Substitutions in a minibinder against a bacterial deaminase

The surface this binder covered lay across a strand of the target, a neighbouring loop and the helices around them, and it mixed aliphatic and aromatic side chains with polar and charged ones. The target was a bacterial CMP/dCMP-type deaminase domain-containing protein, and the binder was a helical miniprotein of 69 residues.

Target sequence: MKTPEELMRLAMEEAELSVKKGNGPFAVVVVDQGGNIVWKDHDRQKELTDPTAHGEINAIRHLCKSLGTMSLKGYTFVTTSEPCPTCLTGMIKAKVSRNYYGAKTENTASLPLSAKYLASFAKKYPIEVIGGILAEETLSQRERLFGIK

Starting binder sequence: MSELEKAKELASELLKTAEVIKEKSSDNDPEANKLLKSIMHESEDLAVKFNDPEIHKKASRVFQLYLPQ

Modelled complex:
Amino acid sequence: MKTPEELMRLAMEEAELSVKKGNGPFAVVVVDQGGNIVWKDHDRQKELTDPTAHGEINAIRHLCKSLGTMSLKGYTFVTTSEPCPTCLTGMIKAKVSRNYYGAKTENTASLPLSAKYLASFAKKYPIEVIGGILAEETLSQRERLFGIK
Amino acid sequence: MSELEKAKELASELLKTAEVIKEKSSDNDPEANKLLKSIMHESEDLAVKFNDPEIHKKASRVFQLYLPQ
Repeated sequence: MKTPEELMRLAMEEAELSVKKGNGPFAVVVVDQGGNIVWKDHDRQKELTDPTAHGEINAIRHLCKSLGTMSLKGYTFVTTSEPCPTCLTGMIKAKVSRNYYGAKTENTASLPLSAKYLASFAKKYPIEVIGGILAEETLSQRERLFGIK
Repeated sequence: MSELEKAKELASELLKTAEVIKEKSSDNDPEANKLLKSIMHESEDLAVKFNDPEIHKKASRVFQLYLPQ
């Protein structure tokens, strides 16, 4: 079973791929109820001309379609950056149980709402949000990759 | 043939190719892993582009063949 840090390193590899493809430096790794890695995805906003095509949203769409369900209860999303409000609320809607994130997101597009603050309103389908997983490494990576773009 | 039907055929071919590579190679073969990784990414891109349940299921299968356990 991989640690949150090991999972974050895999997500960081996926973020490198995202930028090589011309997308933003953001990625996710998804773990099921049994602790198995079931998917990896990345930002595809430019690739798909879709401002909602963040790695988290792409992974939700894939897993729900592949599994034939709208519920990802028991699943963990490991994200290189703190999820933006779109993605955090998307994870709540999909009933995702846990989010580990790396670097904090301070300049979300139009909404300065933290993932932990938004998660505090999720009463029926709670989501545990834990930040700071390899925060220095993920921040350094994100800053370097933004310079490439 | 429609773009979706072409994509379904390609997803099937990608899965079949990944299965053959996995069957004929050892778990530590770096050339096989490189090919599997490339096939996995192409399968993922198809699933995202067409958003079709059949293509998504095949992409999950390719992902499982690639990911070392």

All structures and outcomes here were computed rather than measured, with each change in binding reflecting how a structure prediction model rated that variant's interface. Every round started from the best design so far, the baseline.

Round 1 introduced E44Y/V48T into the binder's second helix. The starting design could not be placed reliably on the target, so Glu44 and Val48 had no assignable partners. The variant ranked worse. Its placement was also uncertain, leaving no contacts to explain the result.

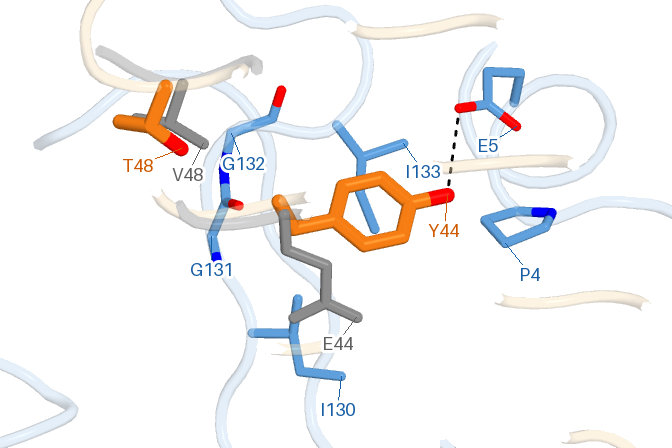
E44Y/V48T near target Pro4, Glu5 and Ile130 to Ile133, with the old binder laid onto the new pose, old side chains in gray, new ones in orange and target residues in blue. Throughout, dashed lines are the polar contacts of just the one model drawn; only those that persist from model to model count as bonds in the text.

In round 2, K57T/S60H changed two residues of the third helix, again without known partners. This pair underperformed the starting design in silico. No dependable binding mode emerged to show why.

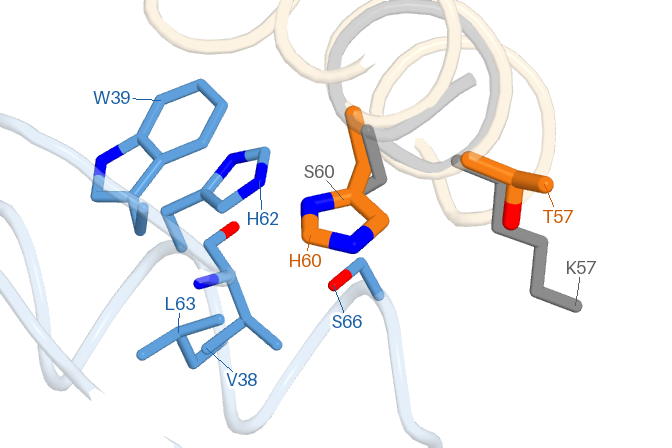
K57T/S60H with target Val38, Trp39, His62, Leu63 and Ser66.

Round 3 combined a substitution in each of those helices, E44R/Y66I, on the same unplaced baseline. Predicted binding was reduced. The binder still had no settled position, and the starting sequence was retained.

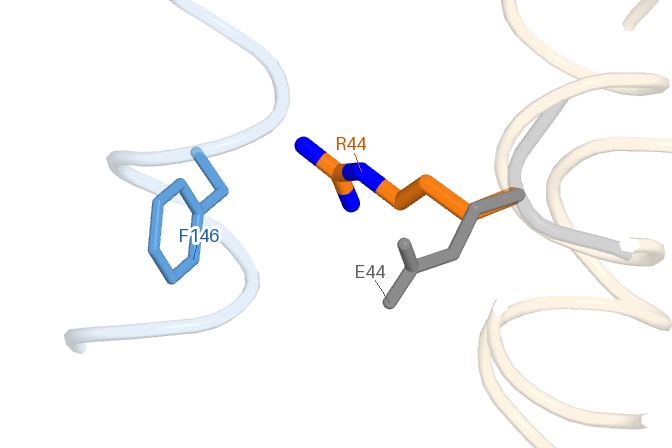
E44R near target Phe146, with the old binder laid onto the new pose.

Round 4 made the single substitution H41R in the second helix, where the histidine had no defined contacts. The variant ranked better and became the baseline. The binder now had a credible pose, in which its Arg41 formed a salt bridge with target Glu14 and lay against target Leu17, though close to the like charge of target Lys40. Arginine's long stem and broad charged tip probably suited this pairing of a leucine and an acid.

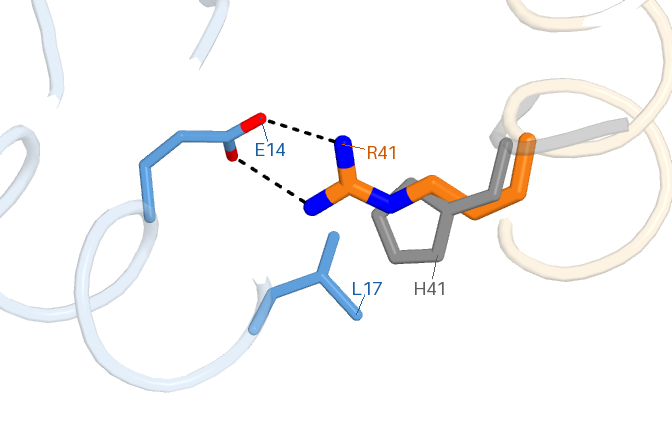
H41R with target Glu14 and Leu17.

Round 5 tested H56N in the third helix. Binder His56 had hydrogen-bonded to target His62 and rested against that residue, Lys65 and Ser66. Predicted binding fell sharply. The model could no longer place the binder with confidence, which suggested that in this sequence the smaller amide could not stand in for the ring.

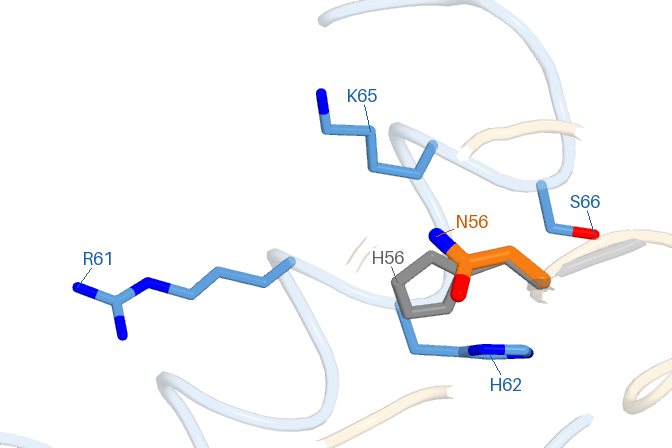
H56N laid onto the earlier pose, beside target Arg61, His62, Lys65 and Ser66.

With R41K, round 6 exchanged the binder arginine that touched target Glu14 and Leu17 for another base. The lysine variant ranked worse, and its pose was uncertain. Positive charge alone was apparently not what arginine had supplied; its reach or hydrogen-bonding geometry may have mattered more.

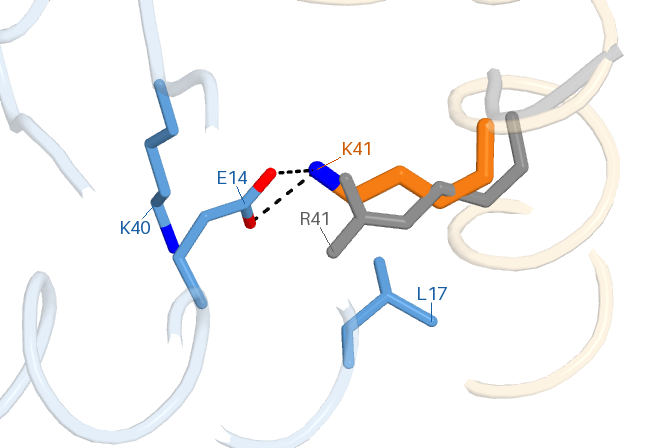
R41K with target Glu14, Leu17 and Lys40.

Round 7 brought R41D/K57R, reversing the charge that had paired with target Glu14 and replacing a third-helix lysine that leaned on target Ser66. The pair outperformed the baseline in silico and was carried forward. Binder Asp41 formed a salt bridge with target Lys40, while Arg57 kept the Ser66 contact, and binder Lys37 came near the like charge of Lys40. With both an acid and a base within reach, position 41 could seemingly find a partner with either charge, although the gain could not be assigned to one substitution.

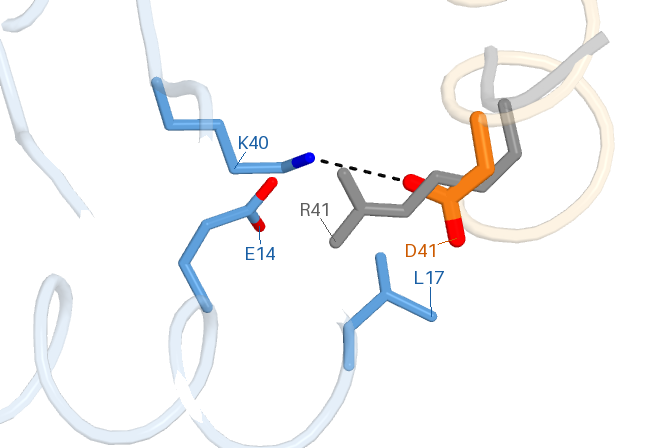
R41D with target Glu14, Leu17 and Lys40.

Round 8 applied F63L/L67I. Binder Phe63, in the third helix, had spread across target Ile37, Val38, Trp39 and Lys40, and Leu67 in the following loop had touched Ile37. The variant ranked far worse and lost its defined placement. Leucine may have covered the strand less well than a flat aromatic ring, but the altered branching at position 67 could also have contributed.

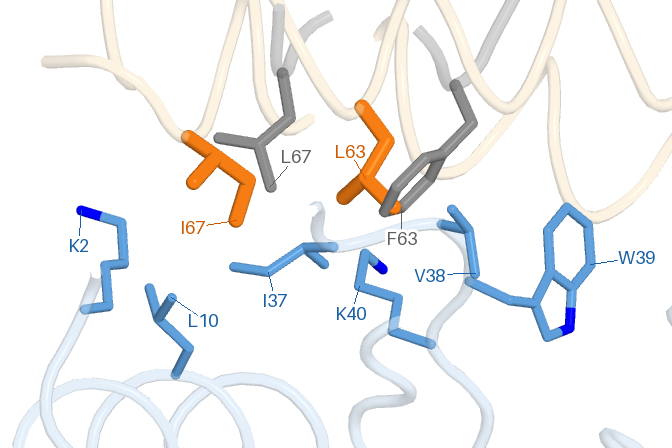
F63L/L67I with target Lys2, Leu10 and Ile37 to Lys40.

In round 9, H56N was made on the baseline that now carried Asp41 and Arg57. The binder histidine still had its hydrogen bond to target His62 and its packing against Lys65 and Ser66. Predicted binding was greatly reduced, and no reliable pose remained. This background, too, seemed to depend on the histidine.

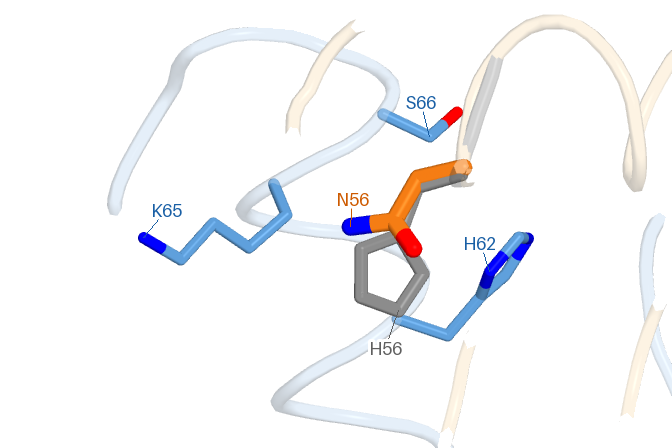
H56N laid onto the earlier pose, beside target His62, Lys65 and Ser66.

Round 10 tried E44R alone. Binder Glu44 had lain against target Trp39 and formed a salt bridge with target Arg44, while sitting near the target acids Glu14 and Asp41. The substitution underperformed in silico. The new arginine kept the Trp39 contact, paired with Glu14 and hydrogen-bonded to the backbone of target Lys40, and binder Lys37 was no longer close to that lysine. However, the arginine now faced target Arg44, and turning that attraction into a repulsion may have outweighed the gains.

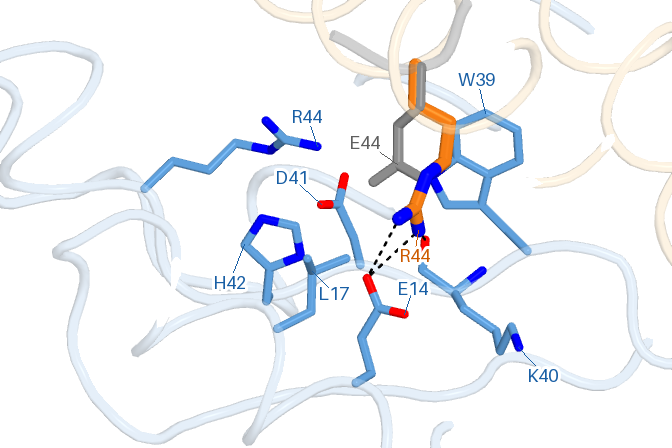
E44R with target Glu14, Trp39, Lys40, Asp41 and Arg44.

Round 11, E44D/L67F, shortened the binder acid that reached target Arg44 and enlarged the loop residue on target Ile37. The result ranked far below the baseline. Asp44 still touched target Trp39 but paired with target Lys40 instead of Arg44, Phe67 stayed on Ile37, and binder Asp41 came close to the like charge of target Glu14. The rearranged charges were a plausible cause, though the effect of the bulkier loop residue was not separated from them.

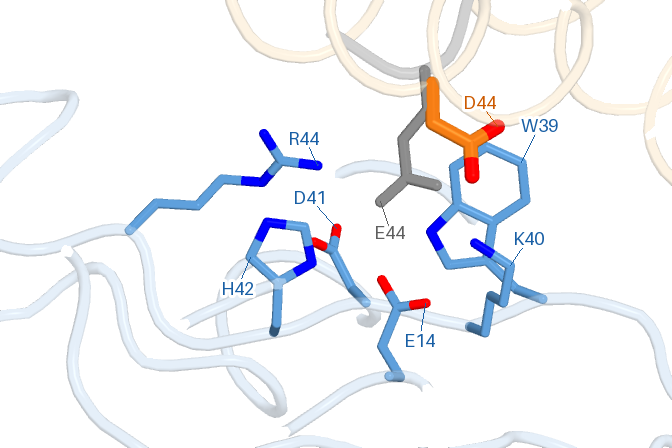
E44D with target Glu14, Trp39, Lys40, Asp41 and Arg44.

Round 12 put tryptophans at two positions, E44W/Q69W. Binder Glu44 had contacted target Trp39 and Arg44, and the terminal Gln69 had touched target Asn36 and hydrogen-bonded to the backbone of Ile37. Predicted binding dropped steeply, and the binder's position became uncertain. Either large ring may have been hard to accommodate in place of a polar contact.

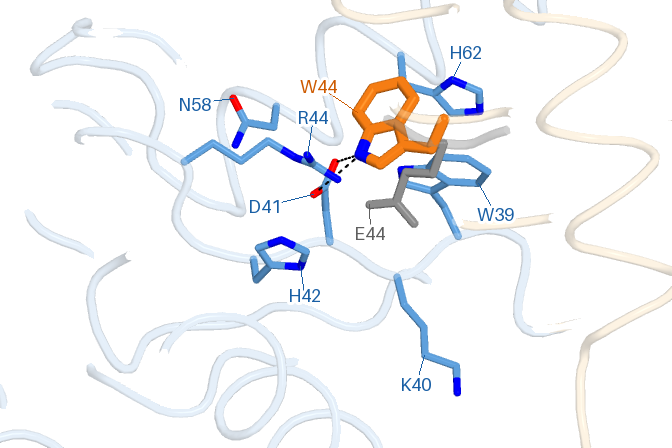
E44W with target Trp39 to His42, Arg44, Asn58 and His62.

Round 13 combined E44R/V48S in the second helix. Binder Glu44 had been paired with target Arg44, and Val48, a turn further along, had rested on that same arginine and on target Leu48. Predicted binding improved, and both substitutions entered the baseline. Binder Arg44 made the contacts seen in round 10, including the unfavorable approach to target Arg44. Ser48 gave up Leu48 but stayed against the target arginine and hydrogen-bonded to it. Since E44R alone had ranked worse on the same baseline, the serine made the difference in this pairing, perhaps by giving the target arginine a polar partner in place of the lost glutamate.

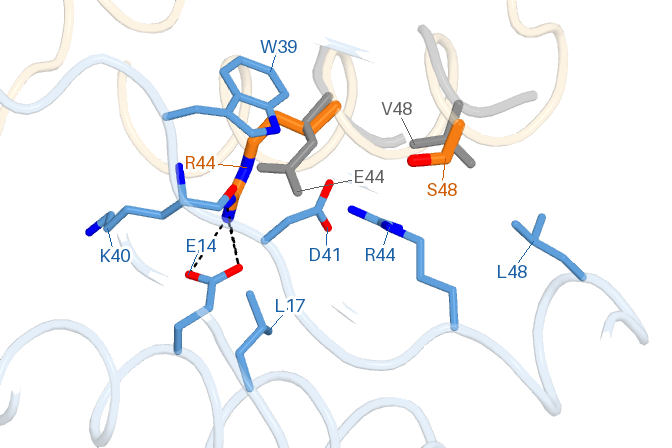
E44R/V48S with target Glu14, Trp39, Lys40, Arg44 and Leu48.

In round 14, H56N/F63W altered both the binder histidine on target His62, Lys65 and Ser66 and the phenylalanine on the target strand. The variant underperformed by a wide margin in silico and had no trustworthy pose. H56N had been costly on its own in earlier baselines, so this said little about whether tryptophan could fit at position 63.

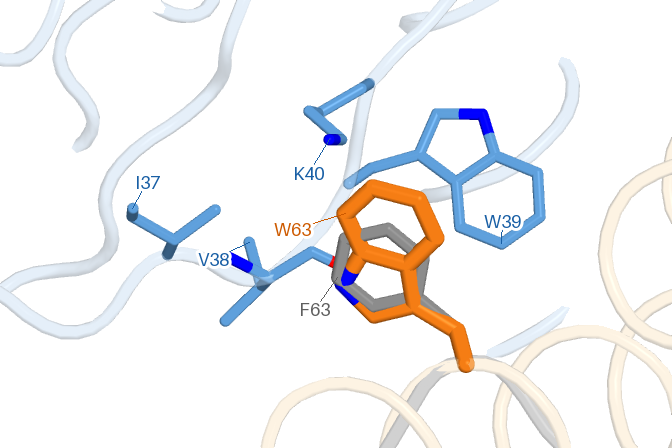
F63W laid onto the earlier pose, beside target Ile37, Val38, Trp39 and Lys40.

Round 15 introduced D45G/S60H. Binder Asp45, in the second helix, had formed salt bridges with target Lys21 and Arg44 despite the nearby target Glu47, and Ser60 had hydrogen-bonded to target His62 and Ser66. This design ranked far worse. The pose shifted, Gly45 made no lasting contact, and binder Ala59 came off target Trp39. His60 kept a hydrogen bond to His62 and pressed against it, Val38 and Ser66. The lost salt bridges, glycine's weak preference for helices and crowding at position 60 could each have played a part.

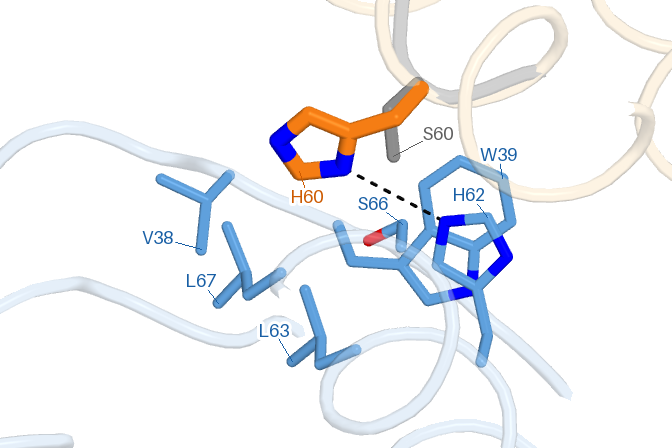
S60H with target Val38, Trp39, His62, Leu63, Ser66 and Leu67.

Round 16 made P53A/H56N near the start of the third helix. Binder Pro53 had touched target Lys65, and His56 had retained its hydrogen bond to target His62 and the packing around it. The variant outperformed the baseline in silico and replaced it. Ala53 stayed on Lys65, and Asn56 lay against His62, Lys65 and Ser66 without the hydrogen bond. Elsewhere, binder Asn51 reached Lys65 and Gln64 hydrogen-bonded to the backbone of target Ile37, while Ala59 lost its packing on Trp39 and Ser60 its bond to Ser66.

Removing the rigid proline may have let the helix settle in a way that suited asparagine. That remained an inference, because P53A was never tested alone and the baseline had changed since the single H56N rounds.

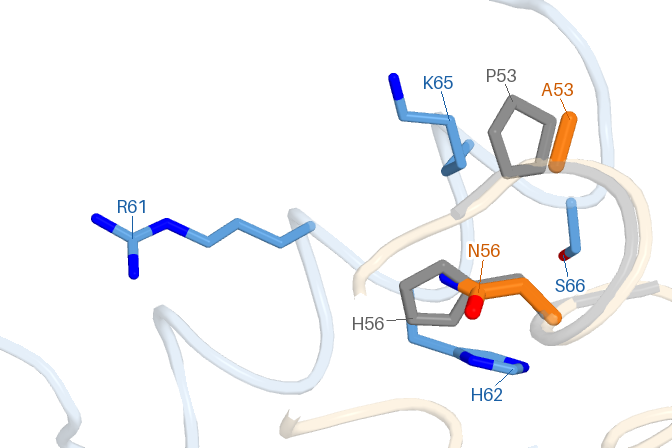
P53A/H56N with target Arg61, His62, Lys65 and Ser66.

Round 17, D45F/F63V, replaced the binder acid that bridged target Lys21 and Arg44 along with the ring covering target Ile37 to Lys40. Predicted binding was much reduced, and the model found no convincing placement. Charge pairing and strand coverage were probably both compromised, in unknown proportions.

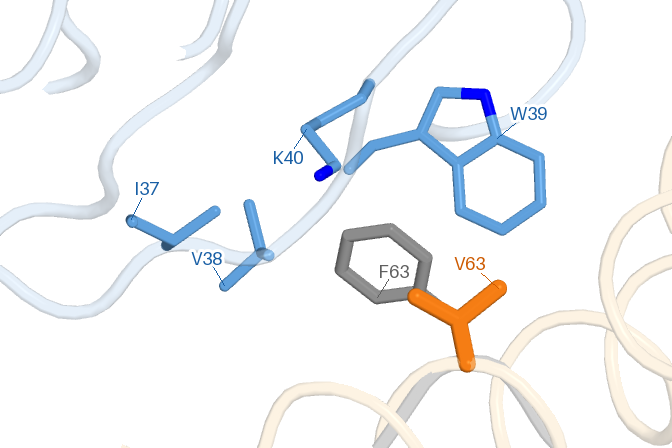
F63V laid onto the earlier pose, beside target Ile37, Val38, Trp39 and Lys40.

Round 18 tested A59I/F63L in the third helix. Binder Ala59 had only grazed target Trp39 and His62, a turn away from Phe63 on the strand. The variant ranked far worse, with no well-defined pose, and was dropped. Extra bulk at position 59 evidently did not make up for the missing ring, and may itself have crowded the interface.

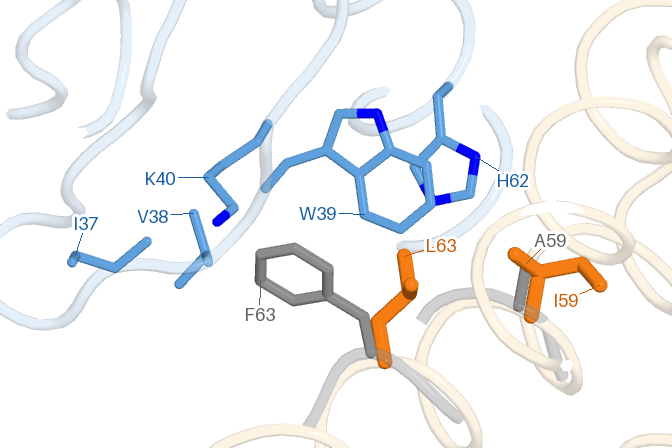
A59I/F63L laid onto the earlier pose, beside target Ile37 to Lys40 and His62.

The best design overall was the one from round 16, which carried H41D/E44R/V48S/P53A/H56N/K57R relative to the start. It ranked far better than the starting design, and its interface was predicted with confidence.

Final binder sequence: MSELEKAKELASELLKTAEVIKEKSSDNDPEANKLLKSIMDESRDLASKFNDAEINRKASRVFQLYLPQ

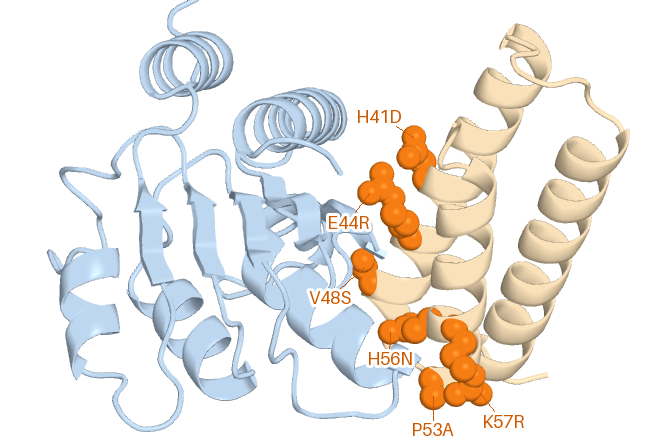
The whole final complex, with the target in pale blue, the binder in pale orange and side chains that differ from the start as orange spheres.

Taken together, the predictions favored a binder that met the target strand with hydrophobic side chains and the charged patch beside it with polar ones. On the strand side, that meant Phe63 across target Ile37 to Lys40, Leu67 on Ile37, and Gln64 bonding to the backbone there. Every variant that replaced Phe63 ranked far worse, although each carried a second substitution. At the charged patch, the favored arrangement was an acid at binder position 45 for target Lys21 and Arg44, and an arginine at 44 for target Glu14 and Trp39, provided that serine at 48 accompanied it. Position 41 did well with arginine or, alongside K57R, aspartate, though it was not among the final contacts.

Along the target helix bearing His62, Lys65 and Ser66, the predictions favored a small hydrogen-bonding residue at binder position 60, with Asn51, Ala53, Asn56 and Arg57 providing the packing. They argued against asparagine at 56 while proline remained at 53, and against lysine at 41. Less directly, since the evidence came from paired substitutions, they also discouraged aspartate or large aromatics at 44, loss of the acid at 45, and added bulk at 59 or 60.